# Mutating a nanobody against a Roseiflexus nucleotidyl transferase domain

The binder covered a surface of helices, strands and loops on a Roseiflexus polymerase nucleotidyl transferase domain-containing protein, where hydrophobic patches lay among charged side chains. All structures and effects came from computation, not experiment.

Target: MADADGPGAGAPLRVPQGMTPEQFRSFASAVRNGAGHLGSDIRVQGSRTAGTARPDSDIDIAIRVSPERFNQLIRERFGTPNPGSAKEHTMLHALEERFGYPVDISVIREGGPFDRGPWVPLPNE

Starting nanobody: QVQLVESGGGLVQAGGSLRLSCAASGSIFFFSPMGWYRQAPGKQRELVAAITSGGRTIYADSVKGRFTLSRDNAKNTVYLQMNSLKPEDTAVYYCNVLGADDYWGQGTQVTVSS

Predicted structure:
Amino acid sequence: MADADGPGAGAPLRVPQGMTPEQFRSFASAVRNGAGHLGSDIRVQGSRTAGTARPDSDIDIAIRVSPERFNQLIRERFGTPNPGSAKEHTMLHALEERFGYPVDISVIREGGPFDRGPWVPLPNE
Amino acid sequence: QVQLVESGGGLVQAGGSLRLSCAASGSIFFFSPMGWYRQAPGKQRELVAAITSGGRTIYADSVKGRFTLSRDNAKNTVYLQMNSLKPEDTAVYYCNVLGADDYWGQGTQVTVSS
């Protein structure tokens, strides 16, 4: 299998640019601990998977969910005073401090405009 | 349900600029992507631009290079900066959370004169 191939046109990096495999496993564990309750199909997208990142580029995390789950998440949080915002901000800040990059997390809908490559799966465990 | 309020539309001469704002009247899902759509008379509503909570953007080909979408997550607000406006940009503009097809605000009218 050639899945471990290095960077190249059209082939995503298996480990995001700027991380060792050990760092990536630690990062994945932290992300799943903080955001895994939203969905299990978690992907790294963007420049760090395409091999085009600058040293200060963020790391883009997408949590891909079914359309039904996406609507459920929206409805659960409708109309309440921003009750998750402080928690989410704290989690993202902690990840950036620990790993040295800004971390972006987005929930995306299966089949939506952001459901596109290149990407690699965030490791389990 | 989300109540979304669009503002910033108006009448402008071709070549001009407008900045649209969209604010939620309540909480929205922090990590959800948002977008701007537009609908001209007799046409179907179309996606103009979308932005993830992390700031990644996509644009319709007809507006690339002219429109810039940005997001302020602390205020639950998205902004559409529209430059180099053309008469074909005339439409009612709506914002929404992507995938929330049953949640639409009143929209804001943009009219671009020759």

Numbering ran sequentially along each chain, without an antibody scheme. Initially, CDR1 lay against the target's Leu38, Glu88 and Val107, CDR2 against its Ser106 and Phe114, and CDR3 against its Ile74, Phe78 and Phe114. Each step mutated the incumbent, the best design so far. Mutated residues belong to the binder, and the partners they contact to the target.

## 1. Positions 30 and 31

Per the model, binding after mutating phenylalanine 30 to leucine and phenylalanine 31 to glutamine fell far below the incumbent's. No reliable pose emerged. These CDR1 rings had covered the target's Leu38, His89, Met91, Leu92 and Ile105, a largely nonpolar surface that probably suited glutamine poorly.

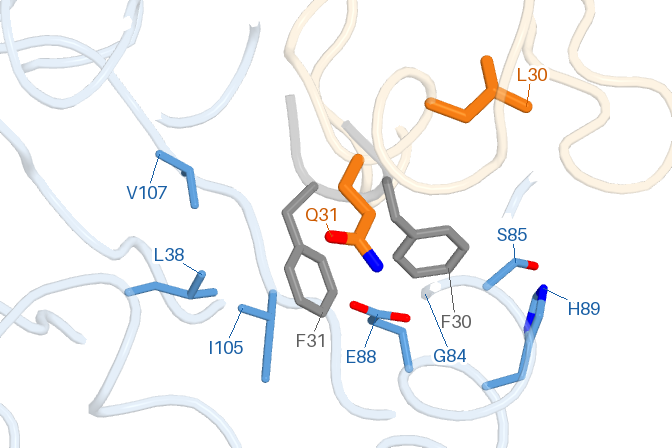
Leu30 and Gln31 overlaid on the earlier pose near target Leu38, His89 and Ile105, with old side chains gray, new ones orange and target residues blue. Dashes in these pictures mark polar contacts in a single prediction; the description keeps to bonds found in a majority of the models.

## 2. Positions 30 and 103

With phenylalanine 30 to histidine and tyrosine 103 to phenylalanine, predicted recognition of the target stayed intact. His30 retained His89 but lost Glu88 and Leu92, while Phe103 in CDR3 added Ile74 to its Phe78 contact. Neither original side chain seemed essential, but the incumbent stayed.

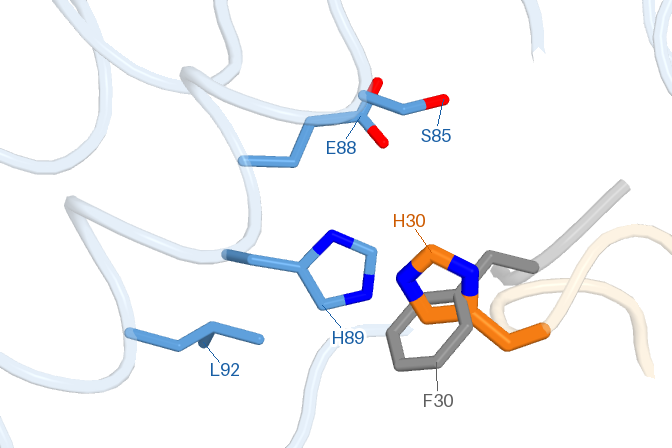
Phenylalanine 30 to histidine beside target Glu88, His89 and Leu92.

## 3. Positions 51 and 103

For isoleucine 51 to valine with tyrosine 103 to phenylalanine, computed affinity held steady. Either residue at CDR2 position 51 only grazed Phe114, and Phe103 traded Phe78 for Ile74 and Arg75. The tyrosine hydroxyl again looked dispensable. Neither mutation was kept.

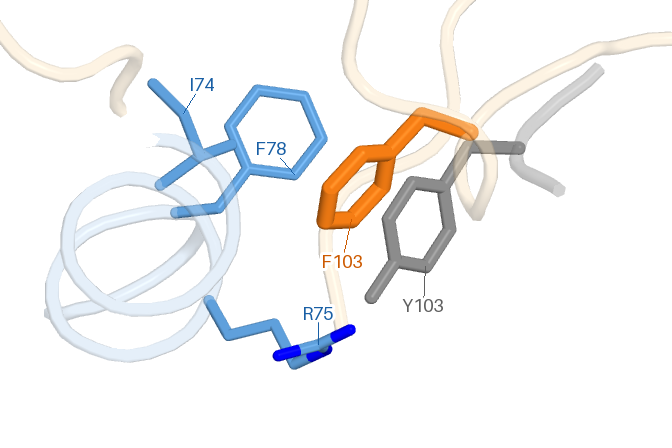
Tyrosine 103 to phenylalanine near target Ile74, Arg75 and Phe78.

## 4. Positions 54, 98 and 100

Adding glycine 54 to lysine, leucine 98 to valine and alanine 100 to serine was expected to tighten binding. Gly54 in CDR2 had offered a backbone hydrogen bond to Ser106. Lysine instead lay along Leu92 and Asp104, formed a salt bridge with Glu96 and hydrogen-bonded to the Val103 backbone.

In CDR3, Val98 preserved the Pro113 and Phe114 contacts, and position 100 remained peripheral. A long cation reaching an acidic patch was the likeliest explanation, though it was not tested alone. All three mutations were carried forward.

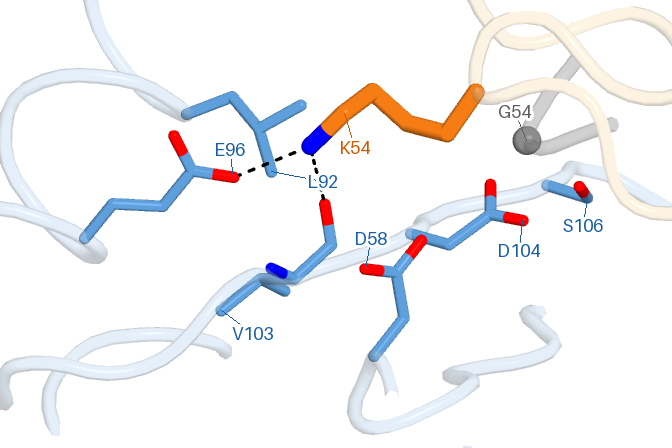
Glycine 54 to lysine among target Leu92, Glu96, Val103 and Asp104.

## 5. Positions 30 and 33

Modelled binding after phenylalanine 30 to lysine and proline 33 to serine dropped sharply. Lys30 found no stable partner, even with Glu88 near the old ring's site. Ser33 kept Phe114 but lost Ser106, and the pose shifted. Lost packing or a more flexible CDR1 could have been responsible.

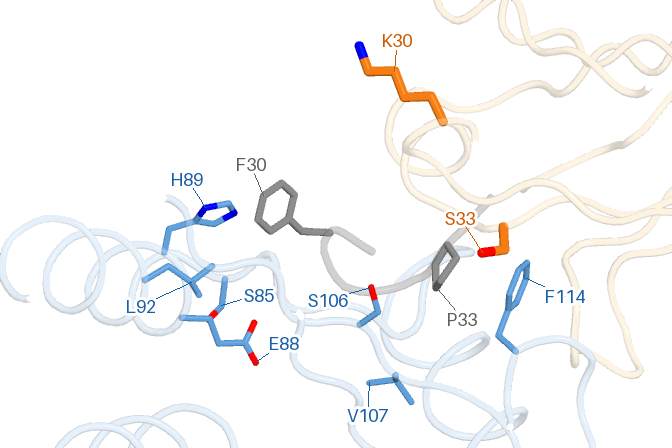
Phenylalanine 30 to lysine and proline 33 to serine near target His89, Ser106 and Phe114.

## 6. Positions 34 and 54

In the variant with methionine 34 to tyrosine and lysine 54 to serine, predicted recognition was much poorer. Tyr34 in CDR1, like methionine, only brushed Phe78. Ser54 hydrogen-bonded to Asp60 and still touched Asp104, but lost Leu92, Glu96 and Val103. A short, neutral side chain apparently could not replace lysine.

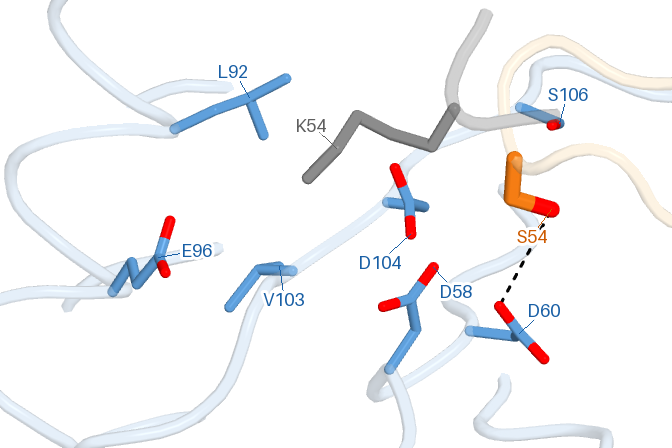
Lysine 54 to serine near target Asp60, Glu96 and Asp104.

## 7. Positions 30 and 31

For phenylalanine 30 to isoleucine with phenylalanine 31 to proline, computed affinity declined steeply, leaving no trustworthy pose. Phe31 had paired its backbone with the target's strand at Val107. Proline has no amide hydrogen and restricts the backbone, so it may have disrupted that pairing as well as removing the ring.

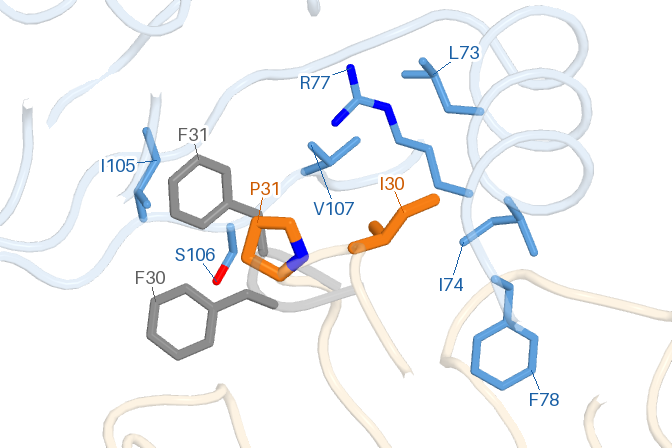
Phenylalanine 30 to isoleucine and phenylalanine 31 to proline, with target Ile74, Ile105 and Val107.

## 8. Positions 29, 31 and 52

Introducing phenylalanine 29 to leucine, phenylalanine 31 to valine and threonine 52 to valine was predicted to weaken binding greatly. CDR1 rearranged: Leu29 moved onto His89 and Leu92, while Val31 left Leu38 and Ile105 for Ile74 and Arg77 and lost its backbone bond to Val107. Val52 in CDR2 lacked the hydroxyl to hydrogen-bond with Asp104. Any of these changes could have contributed.

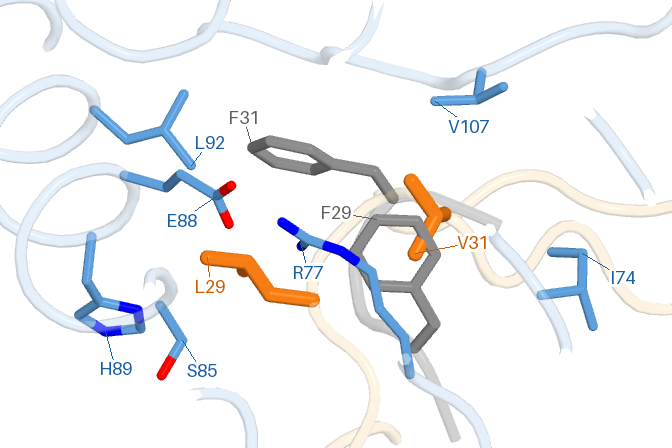
Phenylalanine 29 to leucine and phenylalanine 31 to valine near target Arg77, Leu92 and Val107.

## 9. Positions 54 and 56

Per the model, binding after lysine 54 to isoleucine and arginine 56 to serine moved downward. CDR2 gave up its salt bridges to Glu96 and Asp60. Ile54 rested against Asp58 and Asp104, and Ser56 hydrogen-bonded to both, but neutral residues seemed an inferior match for this acidic patch.

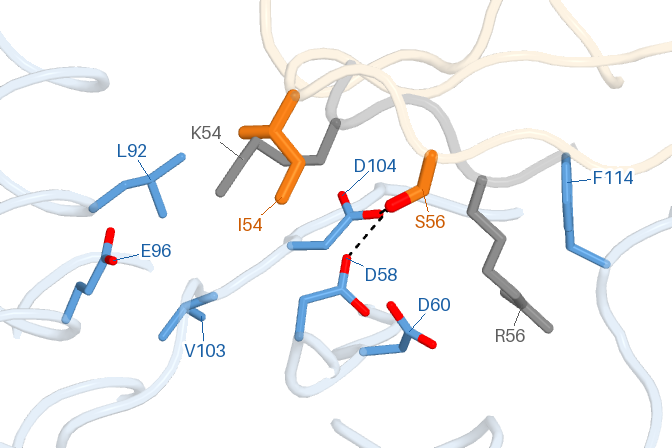
Lysine 54 to isoleucine and arginine 56 to serine among target Asp58, Asp60, Glu96 and Asp104.

## 10. Positions 30 and 58

With phenylalanine 30 to isoleucine and isoleucine 58 to leucine, predicted recognition was better. Ile30 held only His89, and Leu58 in CDR2 met Pro113 and Phe114 as isoleucine had, so the contacts did not explain the gain. Both mutations entered the incumbent. Tolerance of Ile30 here implicated the proline in step 7.

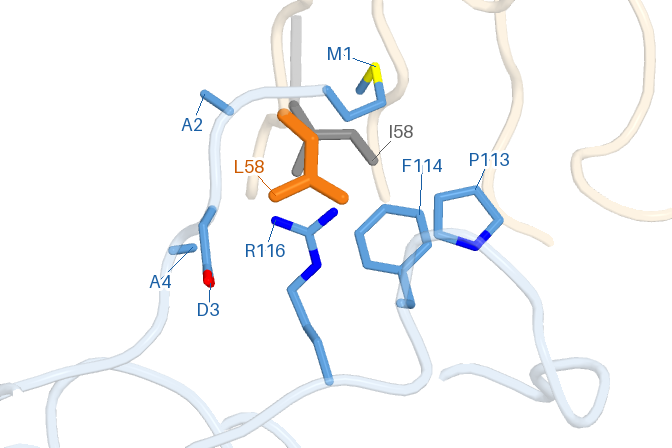
Isoleucine 58 to leucine beside target Pro113, Phe114 and Arg116.

## 11. Positions 31 and 58

For phenylalanine 31 to tyrosine with leucine 58 to threonine, computed affinity fell heavily. Tyr31 kept the ring's contacts and added Leu92, whereas Thr58 lost Pro113. The binder's Arg56 also lost its hydrogen bond to Gln45. A hydroxyl in nonpolar surroundings or thinner packing at 58 might have been the cost.

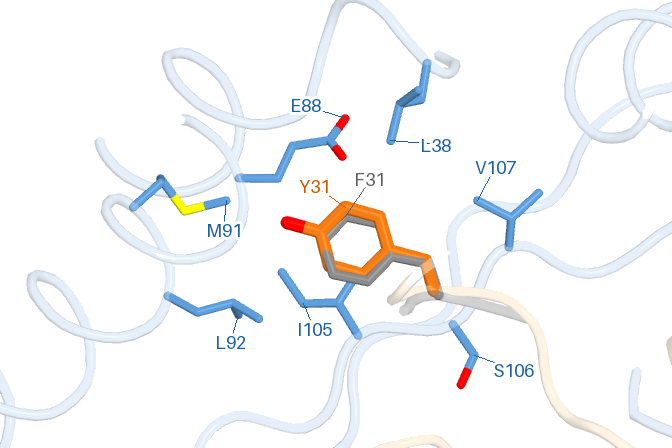
Phenylalanine 31 to tyrosine among target Leu38, Leu92 and Ile105.

## 12. Positions 28, 29 and 59

Adding isoleucine 28 to leucine, phenylalanine 29 to glutamine and tyrosine 59 to leucine was expected to make little difference to binding. Leu28 stayed on Phe78. Gln29 lost Val107 but touched Phe78 and hydrogen-bonded to the Arg77 backbone, perhaps compensating. Leu59 in CDR2 lost a backbone bond to Ala2. The incumbent remained.

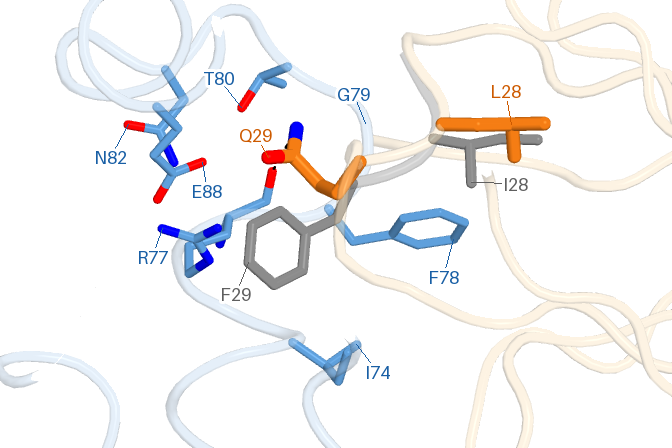
Isoleucine 28 to leucine and phenylalanine 29 to glutamine near target Arg77 and Phe78.

## 13. Positions 31 and 32

Modelled binding after phenylalanine 31 to leucine and serine 32 to asparagine moved neither up nor down appreciably. Leu31 lost Leu38 and Ser106 but preserved Glu88, Ile105 and the Val107 backbone bond, while Asn32 remained marginal. A sizeable aliphatic residue could apparently stand in for the ring, at least beside Asn32. Neither mutation was retained.

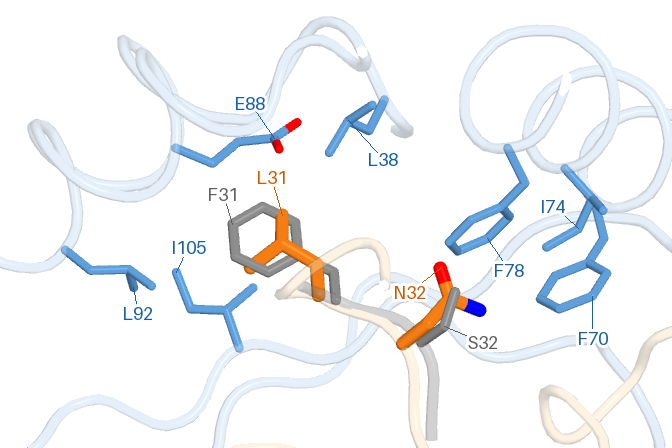
Phenylalanine 31 to leucine and serine 32 to asparagine near target Leu38, Ile74 and Ile105.

## 14. Positions 32 and 34

In the variant with serine 32 to asparagine and methionine 34 to tyrosine, predicted recognition improved. Asn32 only skimmed Ile74 and Val107, and Tyr34 skimmed Phe78. The effect may have been indirect, since the binder's Ile30 and Val2 gained backbone hydrogen bonds to Ser85 and Phe78, respectively, although contacts with Gly79 disappeared. Both mutations were adopted, and tolerance of Tyr34 pointed to Ser54 as the liability in step 6.

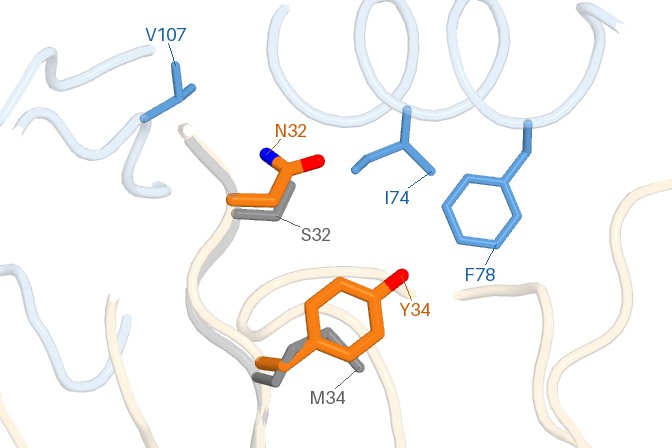
Serine 32 to asparagine and methionine 34 to tyrosine near target Ile74, Phe78 and Val107.

## 15. Positions 30 and 100

For isoleucine 30 to threonine with serine 100 to leucine, computed affinity declined severely. Thr30 hydrogen-bonded to His89 but lost Ser85 and Glu88. Leu100 settled against Ile74 and Phe78, while the binder's Val97 lost Ile74. Weaker CDR1 packing and crowding in CDR3 were both plausible causes.

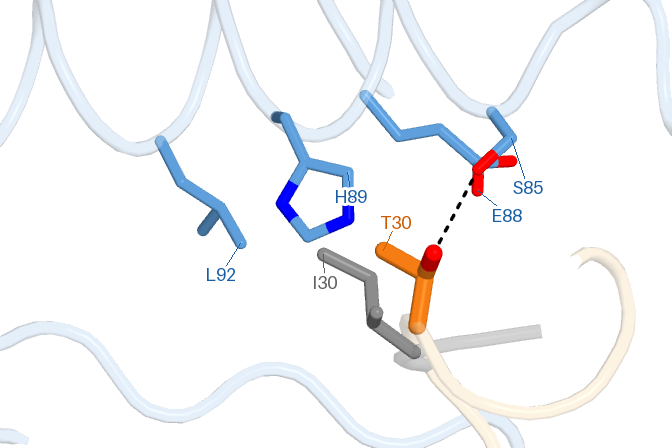
Isoleucine 30 to threonine near target Ser85, Glu88 and His89.

## 16. Positions 54 and 99

Introducing lysine 54 to valine and glycine 99 to tryptophan was predicted to make binding far weaker. No dependable pose was found. Valine could not form the Glu96 salt bridge, and tryptophan may have been too bulky where the Gly99 backbone had hydrogen-bonded to Arg109.

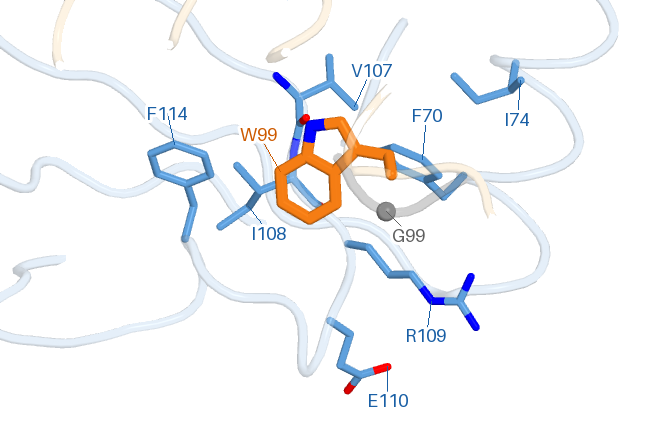
Glycine 99 to tryptophan overlaid on the earlier pose near target Phe70, Arg109 and Phe114.

## The resulting design

The best design came from step 14 and carried Ile30, Asn32, Tyr34, Lys54, Leu58, Val98 and Ser100. Its interface was modelled confidently, and its predicted binding far exceeded that of the starting nanobody.

Final sequence: QVQLVESGGGLVQAGGSLRLSCAASGSIFIFNPYGWYRQAPGKQRELVAAITSKGRTLYADSVKGRFTLSRDNAKNTVYLQMNSLKPEDTAVYYCNVVGSDDYWGQGTQVTVSS

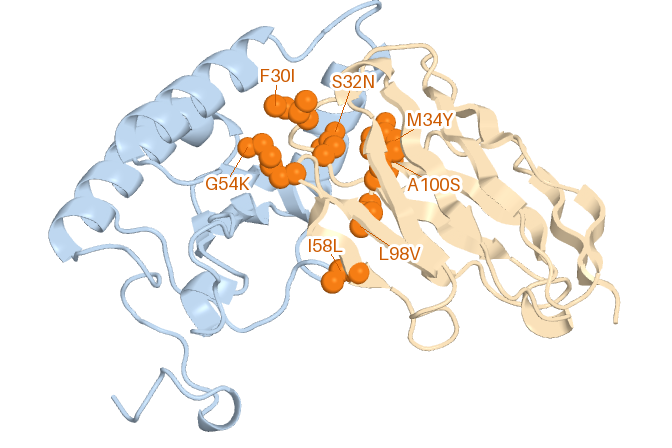
The final complex, with the target pale blue, the binder pale orange and side chains differing from the start as orange spheres.

## What the target wanted

The predictions favored phenylalanine, or possibly leucine, at binder position 31, against the target's Ile105 and backbone-paired with its Val107. They favored positive charges at 54 and 56, facing the target's Glu96 and Asp60, with Thr52 hydrogen-bonded to its Asp104. Nonpolar residues at 33, 58 and 98 suited the target's Phe114, as did Val97 and an aromatic residue at 103 around its Ile74 and Phe78. Position 30 accepted isoleucine, phenylalanine or histidine, and the peripheral pair Asn32 and Tyr34 helped together.

Because mutations always came in groups, the cautions remained inferences. The predictions disfavored variants with polar residues, valine or proline at 31, lysine or threonine at 30, serine at 33, threonine at 58, neutral residues in place of Lys54, or added bulk at 99 and 100.